Fitting a nanobody to a PqqD family protein

The site on this PqqD family protein, from an uncultured Sphingomonas species, mixes charged side chains with nonpolar ones and exposed backbone. A binder has to displace water from all of them and offer each something suitable in return.

Target sequence: MRISEDTLFARATSLLEAEVDDELVALDVKLGKCFGFNPVATSTWKLLAQTRSFAELRRELMEEYEVNAERCTEELAALLHELVETGLAEQVEAAADAR

Starting nanobody: EVQLVESGGGLVQAGDSLRLSCTASGRIPAGYSMAWFRQAPGKEREFVSVISLSGGGTDYADSVRGRFSISADSAKNTVYLQMNSLKPEDTAVYYCAVRQKSSGLLRRDPDDYDHWGQGTQVTVSS

Structure prediction before any mutation:
Amino acid sequence: MRISEDTLFARATSLLEAEVDDELVALDVKLGKCFGFNPVATSTWKLLAQTRSFAELRRELMEEYEVNAERCTEELAALLHELVETGLAEQVEAAADAR
Amino acid sequence: EVQLVESGGGLVQAGDSLRLSCTASGRIPAGYSMAWFRQAPGKEREFVSVISLSGGGTDYADSVRGRFSISADSAKNTVYLQMNSLKPEDTAVYYCAVRQKSSGLLRRDPDDYDHWGQGTQVTVSS
């Protein structure tokens, strides 16, 4: 999976979620798997309530956490890769590419 | 290669507490998580608890939530499971497992874990 500044991400549409003790738990109904989220993953998931670019996600996380841009880029990319691999999020192509 | 060593198991009475330890040795890549699973005789291995060692965060099976507490000493590559208010149904072999390249998701599926310890027996008598 390749991620650029403008790569868009959205939540997958087949998920159920619940919050337990300020931690998010998601169930992928197609796979029957349950996932916990650590604090950074929870913040990222909340931002994905709307489709967001990588740059937007990074900017919001850097405002919430004391982290430099290089480290945030690496960690956020790894998290988004895992969210897409597990089917919890989707990489969305920009609509302009269709034209 | 990663090796995991569990300790702290034993025979206790219902209502007692035990503390399990799991120490990881060998090369551990950054961004790992460590989990406890358990297996009673004739049953499938079940998730107990997990902690992320790269970003924090914990998760617990509903059957142990509020009674068990997972914690870590990252400097020693060691994870602890504090087990309070033990019940006979907690009797099992407890396994430590590690998942490499954790980035924020906490996994409950044993198939998602890369390395396993040999297990430590916990027996809770009524």
């Amino acid at each position: 999976m390749r991620i650029s500044e403008d790569t868009l991400f959205a939540r997958a549409t087949s998920l159920l979620e619940a919050e337990v003790d300020d931690e998010l738990v998601a169930l992928d109904v197609k796979l029957g798997k349950c996932f916990g989220f650590n604090p950074v993953a929870t913040s990222t998931w909340k931002l994905l309530a709307q489709t967001r670019s990588f740059a937007e996600l990074r900017r919001e996380l850097m405002e919430e956490y004391e982290v430099n841009a290089e480290r945030c880029t690496e960690e956020l990319a790894a998290l988004l890769h895992e969210l897409v691999e597990t089917g919890l999020a989707e990489q969305v192509e920009a609509a302009a590419d269709a034209r | 290669e990663v090796q995991l060593v569990e300790s702290g198991g034993g025979l206790v009475q219902a209502g007692d507490s035990l503390r399990l330890s799991c120490t990881a040795s060998g090369r551990i890549p950054a961004g790992y998580s460590m989990a406890w699973f358990r297996q009673a005789p004739g049953k499938e291995r079940e998730f107990v608890s997990v902690i992320s060692l790269s970003g924090g965060g914990t998760d617990y099976a509903d059957s142990v939530r509020g009674r068990f507490s997972i914690s870590a000493d990252s400097a020693k590559n060691t994870v602890y499971l504090q087990m309070n208010s033990l019940k006979p149904e907690d009797t099992a072999v407890y396994y430590c497992a590690v998942r490499q390249k954790s980035s924020g998701l906490l996994r409950r599926d044993p198939d998602d874990y890369d390395h396993w310890g040999q297990g430590t027996q916990v027996t809770v008598s009524s």

Every structure and every effect on binding here is a computer prediction, with nothing measured. Residues are numbered sequentially along each chain, without an antibody numbering scheme.

The nanobody begins with its CDR3 loop against a target strand and the neighbouring helix. Each step makes one or more replacements in the current lead, initially this starting design, and is compared with it.

1. Problem: Is a variant with G57S in CDR2, plus L105N and L106I in CDR3, predicted to bind more strongly? Solution: No, it is predicted to bind far more weakly, with no reliable pose. In the lead, G57 grazes target N38 and P39, L106 makes a backbone hydrogen bond with target G36, and L105 nestles among target F35, F37, E82, L83, T86 and L88. Polar asparagine seems ill suited to that mostly greasy patch, but this step cannot separate the three replacements.

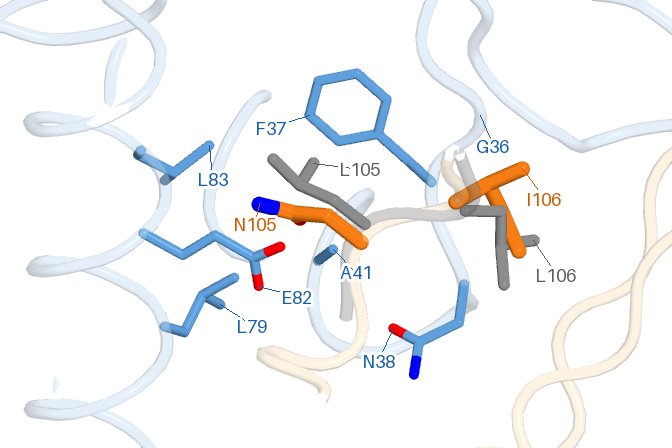
L105N and L106I laid onto the earlier pose near target G36, F37 and L83, with old side chains gray, new ones orange and target residues blue. Here and below, any dashes link polar atoms that lie close in one sampled model; the discussion ignores those that don't recur across predictions.

2. Problem: If the CDR3 variant S103M were made, would it lose grip on the target? Solution: Yes, its grip is expected to loosen. The serine sits against target A78 and L79, hydrogen bonding to E82 and the backbone of A78. Methionine is longer and has no hydroxyl, so it may fit this close polar contact poorly, although the variant's placement is too uncertain to confirm that.

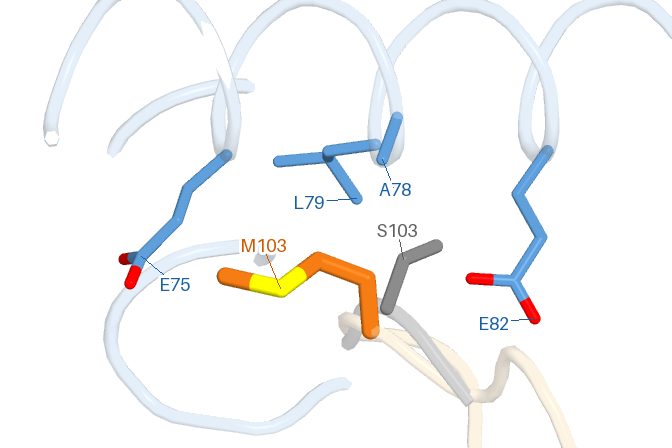
S103M beside target A78, L79 and E82.

3. Problem: Before S103F goes on an order sheet, does it hurt predicted binding? Solution: Yes, modelled binding suffers, and again no dependable pose emerges. A ring might in principle pack against target A78 and L79, but it also gives up the serine's side-chain hydrogen bonding. As with methionine, nonpolar bulk appears to be a poor trade here.

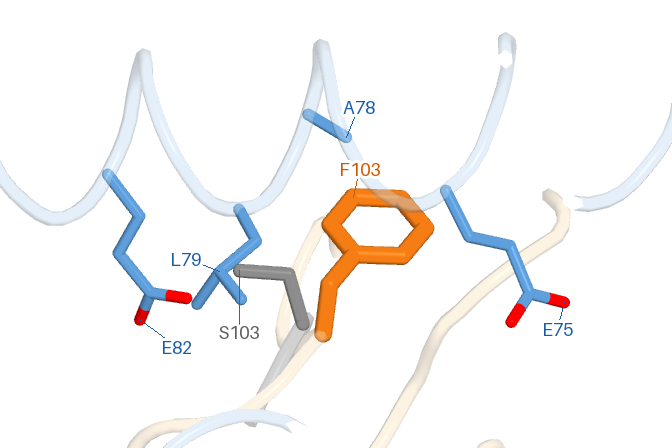
S103F beside target A78, L79 and E82.

4. Problem: How would L105A, in CDR3, change the interaction? Solution: It is predicted to weaken it greatly, leaving no convincing pose. Leucine reaches target F35, F37, L83 and L88, spanning strand and helix. Alanine is still nonpolar but has only a methyl group to offer, which suggests that the patch needs enough side chain to fill it.

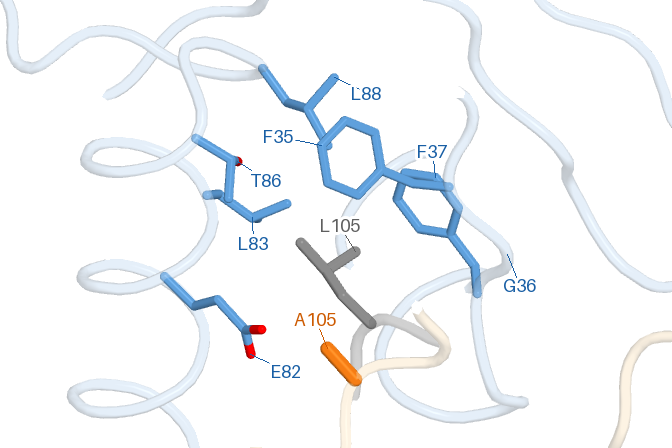
L105A laid onto the earlier pose among target F35, F37, L83 and L88.

5. Problem: Is the CDR3 variant D112Q predicted to bind more strongly? Solution: Yes, it appears stronger in the model and becomes the current lead. The aspartate forms a salt bridge with target K33, whereas the glutamine only brushes target E82. Binder L105 trades contact with target T86 for L79, binder D109 gains packing on K33, and binder S103 loses its backbone-mediated bonds to A78 and E82. These shifts do not clearly explain the gain, though shedding a negative charge near an acidic helix may help.

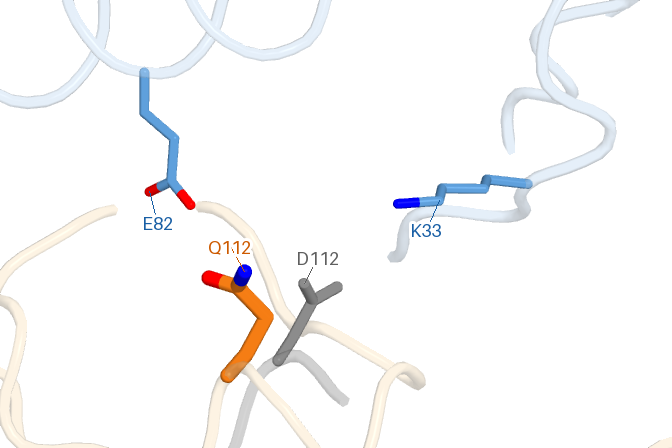
D112Q with target K33 and E82.

6. Problem: Would the CDR3 variant R108G lose grip on the target? Solution: Yes, its predicted grip loosens sharply, and it cannot be placed with confidence. The arginine lies against target C34 on the strand. Glycine removes that packing along with a positive charge, and makes the backbone more flexible. Any of these could contribute, since the small contact alone hardly accounts for so large a loss.

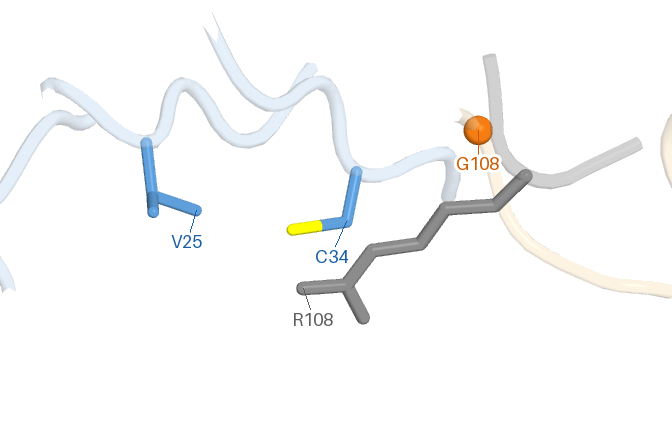
R108G near target V25 and C34.

7. Problem: Does K101D, also in CDR3, hurt binding? Solution: Yes, predicted binding suffers badly, with no trustworthy pose. The lysine forms a salt bridge with target E85 on the helix. Aspartate reverses the charge, probably turning attraction into repulsion from E85 and nearby E82.

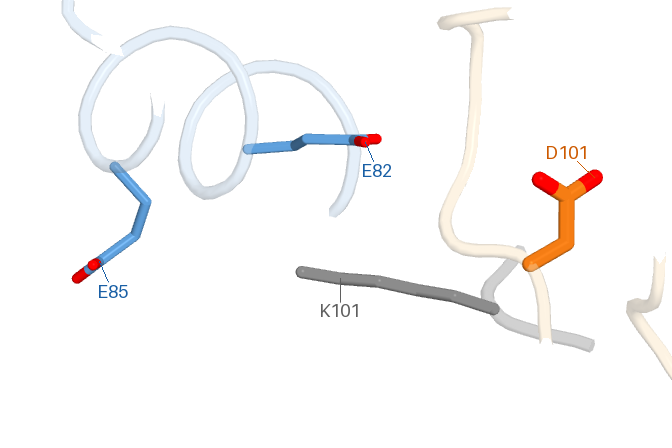
K101D near target E82 and E85.

8. Problem: How would K101H change the interaction? Solution: It likely wouldn't, as predicted binding is about the same, and the lead keeps its lysine. The largely neutral histidine loses the bridge to target E85 and finds no lasting partner. Meanwhile binder S103 gains packing on target E82 and binder L105 loses it on L79. The bridge therefore looks dispensable, and the trouble with aspartate more likely comes from its negative charge.

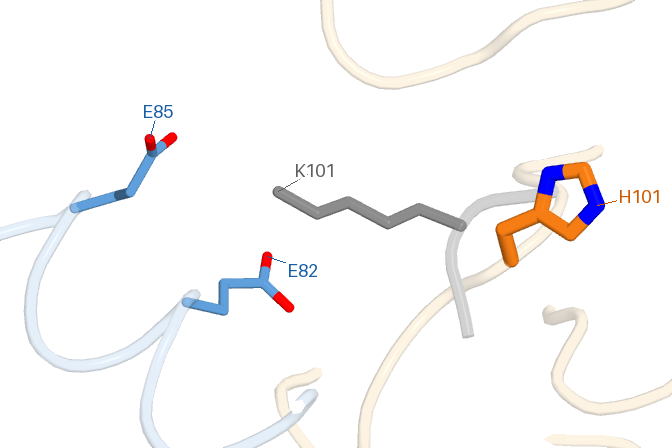
K101H near target E82 and E85.

9. Problem: Is the CDR3 variant S102R predicted to bind more strongly? Solution: No, it appears far weaker in the model and has no reliable pose. The serine makes no consistent contact with the target, so lost contacts cannot explain this. A long, charged side chain may crowd the interface or disturb the loop, even with acidic target residues in the vicinity.

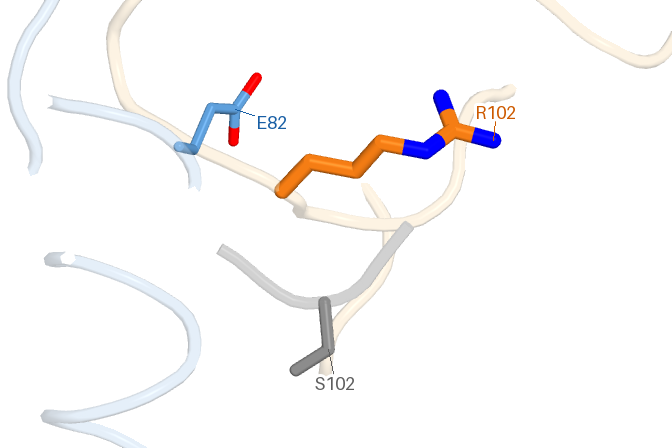
S102R laid onto the earlier pose near target E82.

10. Problem: If L105N were made on its own, would the nanobody lose grip? Solution: Yes, its grip is expected to loosen greatly, and the pose becomes uncertain. In the current lead, leucine rests on target F37, L79, E82 and L83. Asparagine is closer to leucine in size than alanine is, but burying its amide among nonpolar groups is probably costly. This replacement alone could account for step 1, and together with L105A it suggests a need for both bulk and hydrophobicity.

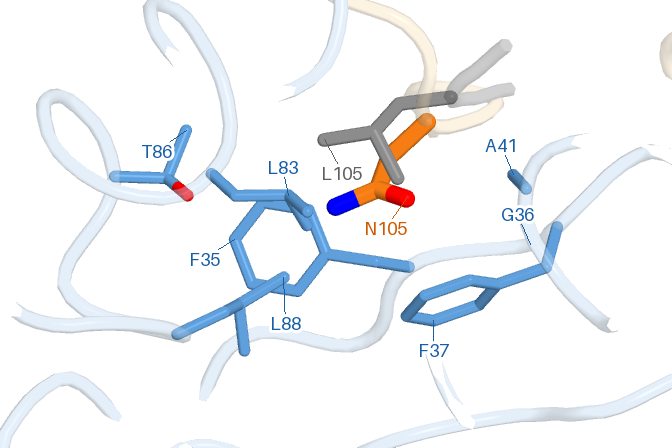
L105N laid onto the earlier pose among target F35, F37, L83 and L88.

11. Problem: Does S103K hurt binding? Solution: Yes, computed binding drops steeply, without a credible pose. The serine hydrogen bonds to target E82, and lysine could in principle pair with that carboxylate. Yet methionine, phenylalanine and lysine all fare worse despite their different chemistry. The likeliest reading is that a short hydroxyl side chain fits where longer ones do not.

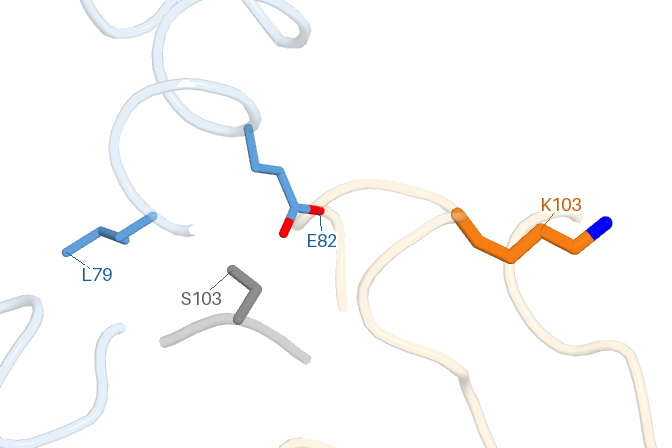
S103K laid onto the earlier pose beside target L79 and E82.

12. Problem: How would A30S in CDR1, D59G in CDR2 and S102D in CDR3 together change the interaction? Solution: They are predicted to strengthen it greatly, and all three enter the current lead. Position 30 has no stable target contact before or after, and D102 just reaches target N38. D59 grazes target E23, V25 and G36, while the glycine grazes only E23. The backbone of binder Y60 now hydrogen bonds to E23, and binder S103 and L106 gain packing on target E82 and F37, respectively. Binder D109 loses its salt bridge to K33, and L105 its contact with L79. Removing an acid beside E23 plausibly relieves repulsion, but no single replacement can take the credit.

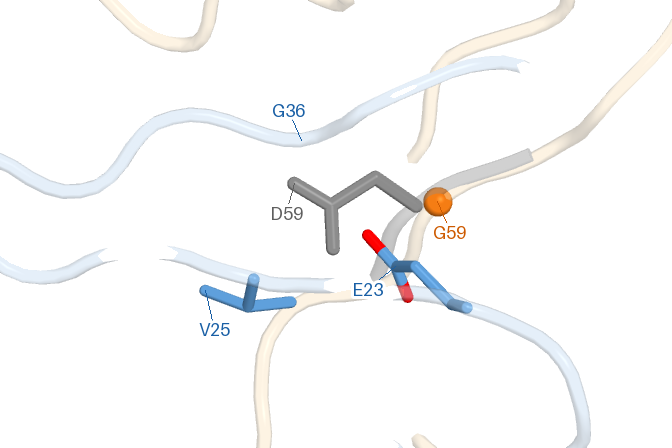
D59G beside target E23, V25 and G36.

13. Problem: Is the CDR3 variant R99N predicted to bind more strongly? Solution: No, it is predicted to bind far more weakly. Arginine forms a salt bridge with target E82, whereas the shorter, neutral asparagine holds no target contact. Binder S103 also loses its hydrogen bond to E82, and new packing by S103 on target A78 and L105 on target T86 does not compensate. E82 seems to anchor a polar network that depends on this arginine.

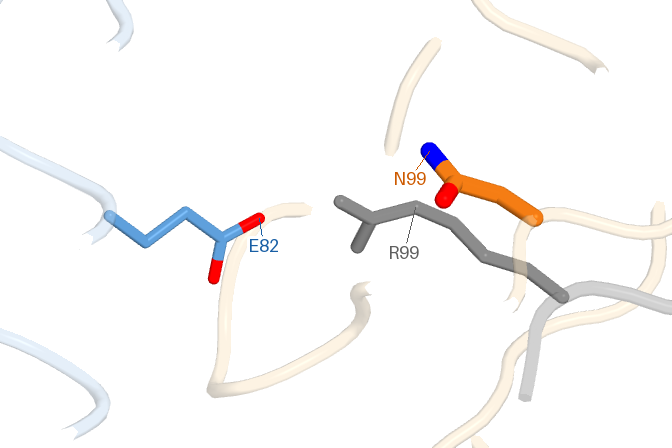
R99N with target E82.

14. Problem: Would the CDR2 variant G55F lose grip on the target? Solution: No, its modelled grip tightens, making it the current lead. Glycine only skims target N38 and P39, but the phenylalanine lies against E74, E75 and A78 on the helix. Its ring probably covers the alanine and the nonpolar stems of the glutamates. Binder G56 gains a backbone hydrogen bond to N38, framework R65 a salt bridge to target D21, and S103 packing on A78, while L106 loses contact with target F37.

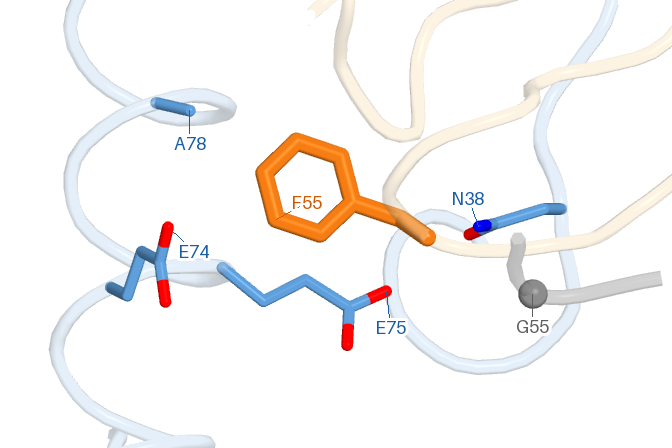
G55F with target N38, E74, E75 and A78.

15. Problem: Does G59A, in CDR2, hurt binding? Solution: Yes, predicted binding suffers. Glycine lightly touches target E23, and alanine brushes both E23 and G36, while binder R108 loses its packing on target V25. Even a methyl group may nudge the nanobody off its seat on the strands. If so, removing bulk as well as charge could have mattered in step 12.

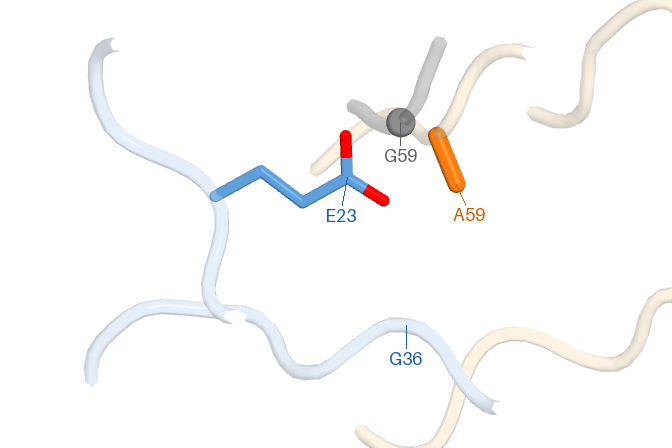
G59A beside target E23 and G36.

16. Problem: How would G56R, in CDR2, change the interaction? Solution: Predicted binding is essentially unchanged, so the lead keeps glycine. Its backbone hydrogen bond to target N38 disappears in the variant, and the arginine finds no regular partner. That bond seems optional, and a positive charge without a partner brings no evident benefit.

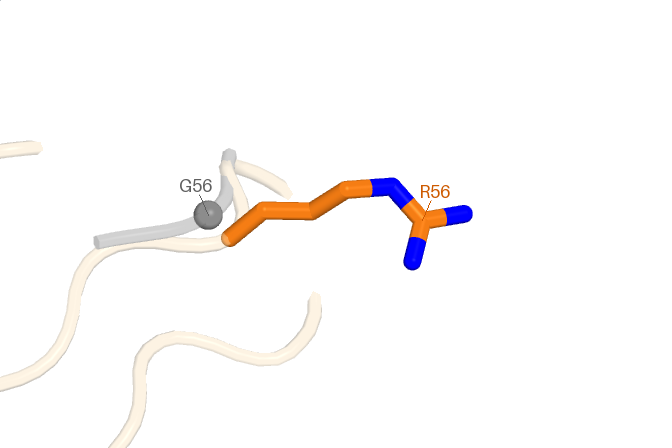
G56R, with no target residue close enough to be drawn.

17. Problem: Is a variant with G104Y, L105P and R107K, all in CDR3, predicted to bind more strongly? Solution: No, it appears far weaker in the model, with no dependable pose. In the lead, G104 makes a backbone hydrogen bond with target N38, L105 fills the nonpolar patch, and R107 lies on target F35 while bridging to E82. Tyrosine could crowd the backbone pairing, proline restricts the loop and lacks leucine's reach, and lysine keeps the charge but loses the flat guanidinium group. Their individual effects cannot be separated.

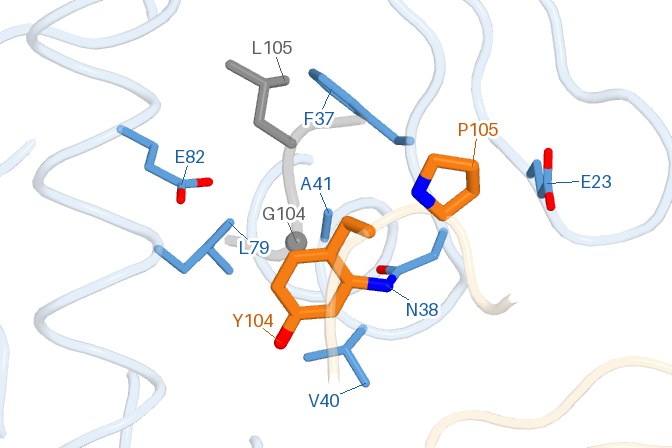
G104Y and L105P near target F37, N38, L79 and E82.

The best design overall is the lead from step 14, carrying A30S, G55F, D59G, S102D and D112Q. It has a confidently modelled interface and is predicted to bind far better than the start.

Final nanobody: EVQLVESGGGLVQAGDSLRLSCTASGRIPSGYSMAWFRQAPGKEREFVSVISLSFGGTGYADSVRGRFSISADSAKNTVYLQMNSLKPEDTAVYYCAVRQKDSGLLRRDPDQYDHWGQGTQVTVSS

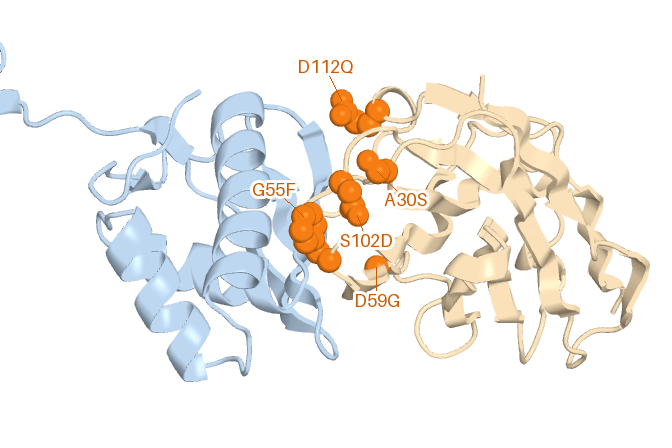
The final complex, with the target pale blue, the binder pale orange and side chains that differ from the start shown as orange spheres.

What does this target want from a binder? The predictions favor a substantial hydrophobic side chain, here leucine, at binder position 105, against target F35, F37, L83 and L88. On either side, G104 and L106 pair with the target backbone at N38 and G36. Target E82 is best served by arginine at 99 and a small serine at 103, with R107 adding a salt bridge whose value is not tested alone.

Around that core, the predictions favor an aromatic ring at 55 against the target helix, glycine at 59 beside target E23, and neutral glutamine over aspartate at 112. They also favor keeping R108, which in the final design packs on target V25 and C34 and bridges to E23.

They argue against shrinking 105 or making it polar, enlarging 59 or 103, and placing an acid at 101 or arginine at 102. Charge needs judging site by site: the salt bridges to target K33 and E85 appear expendable, while losing the one from R99 to E82 comes with a large predicted cost.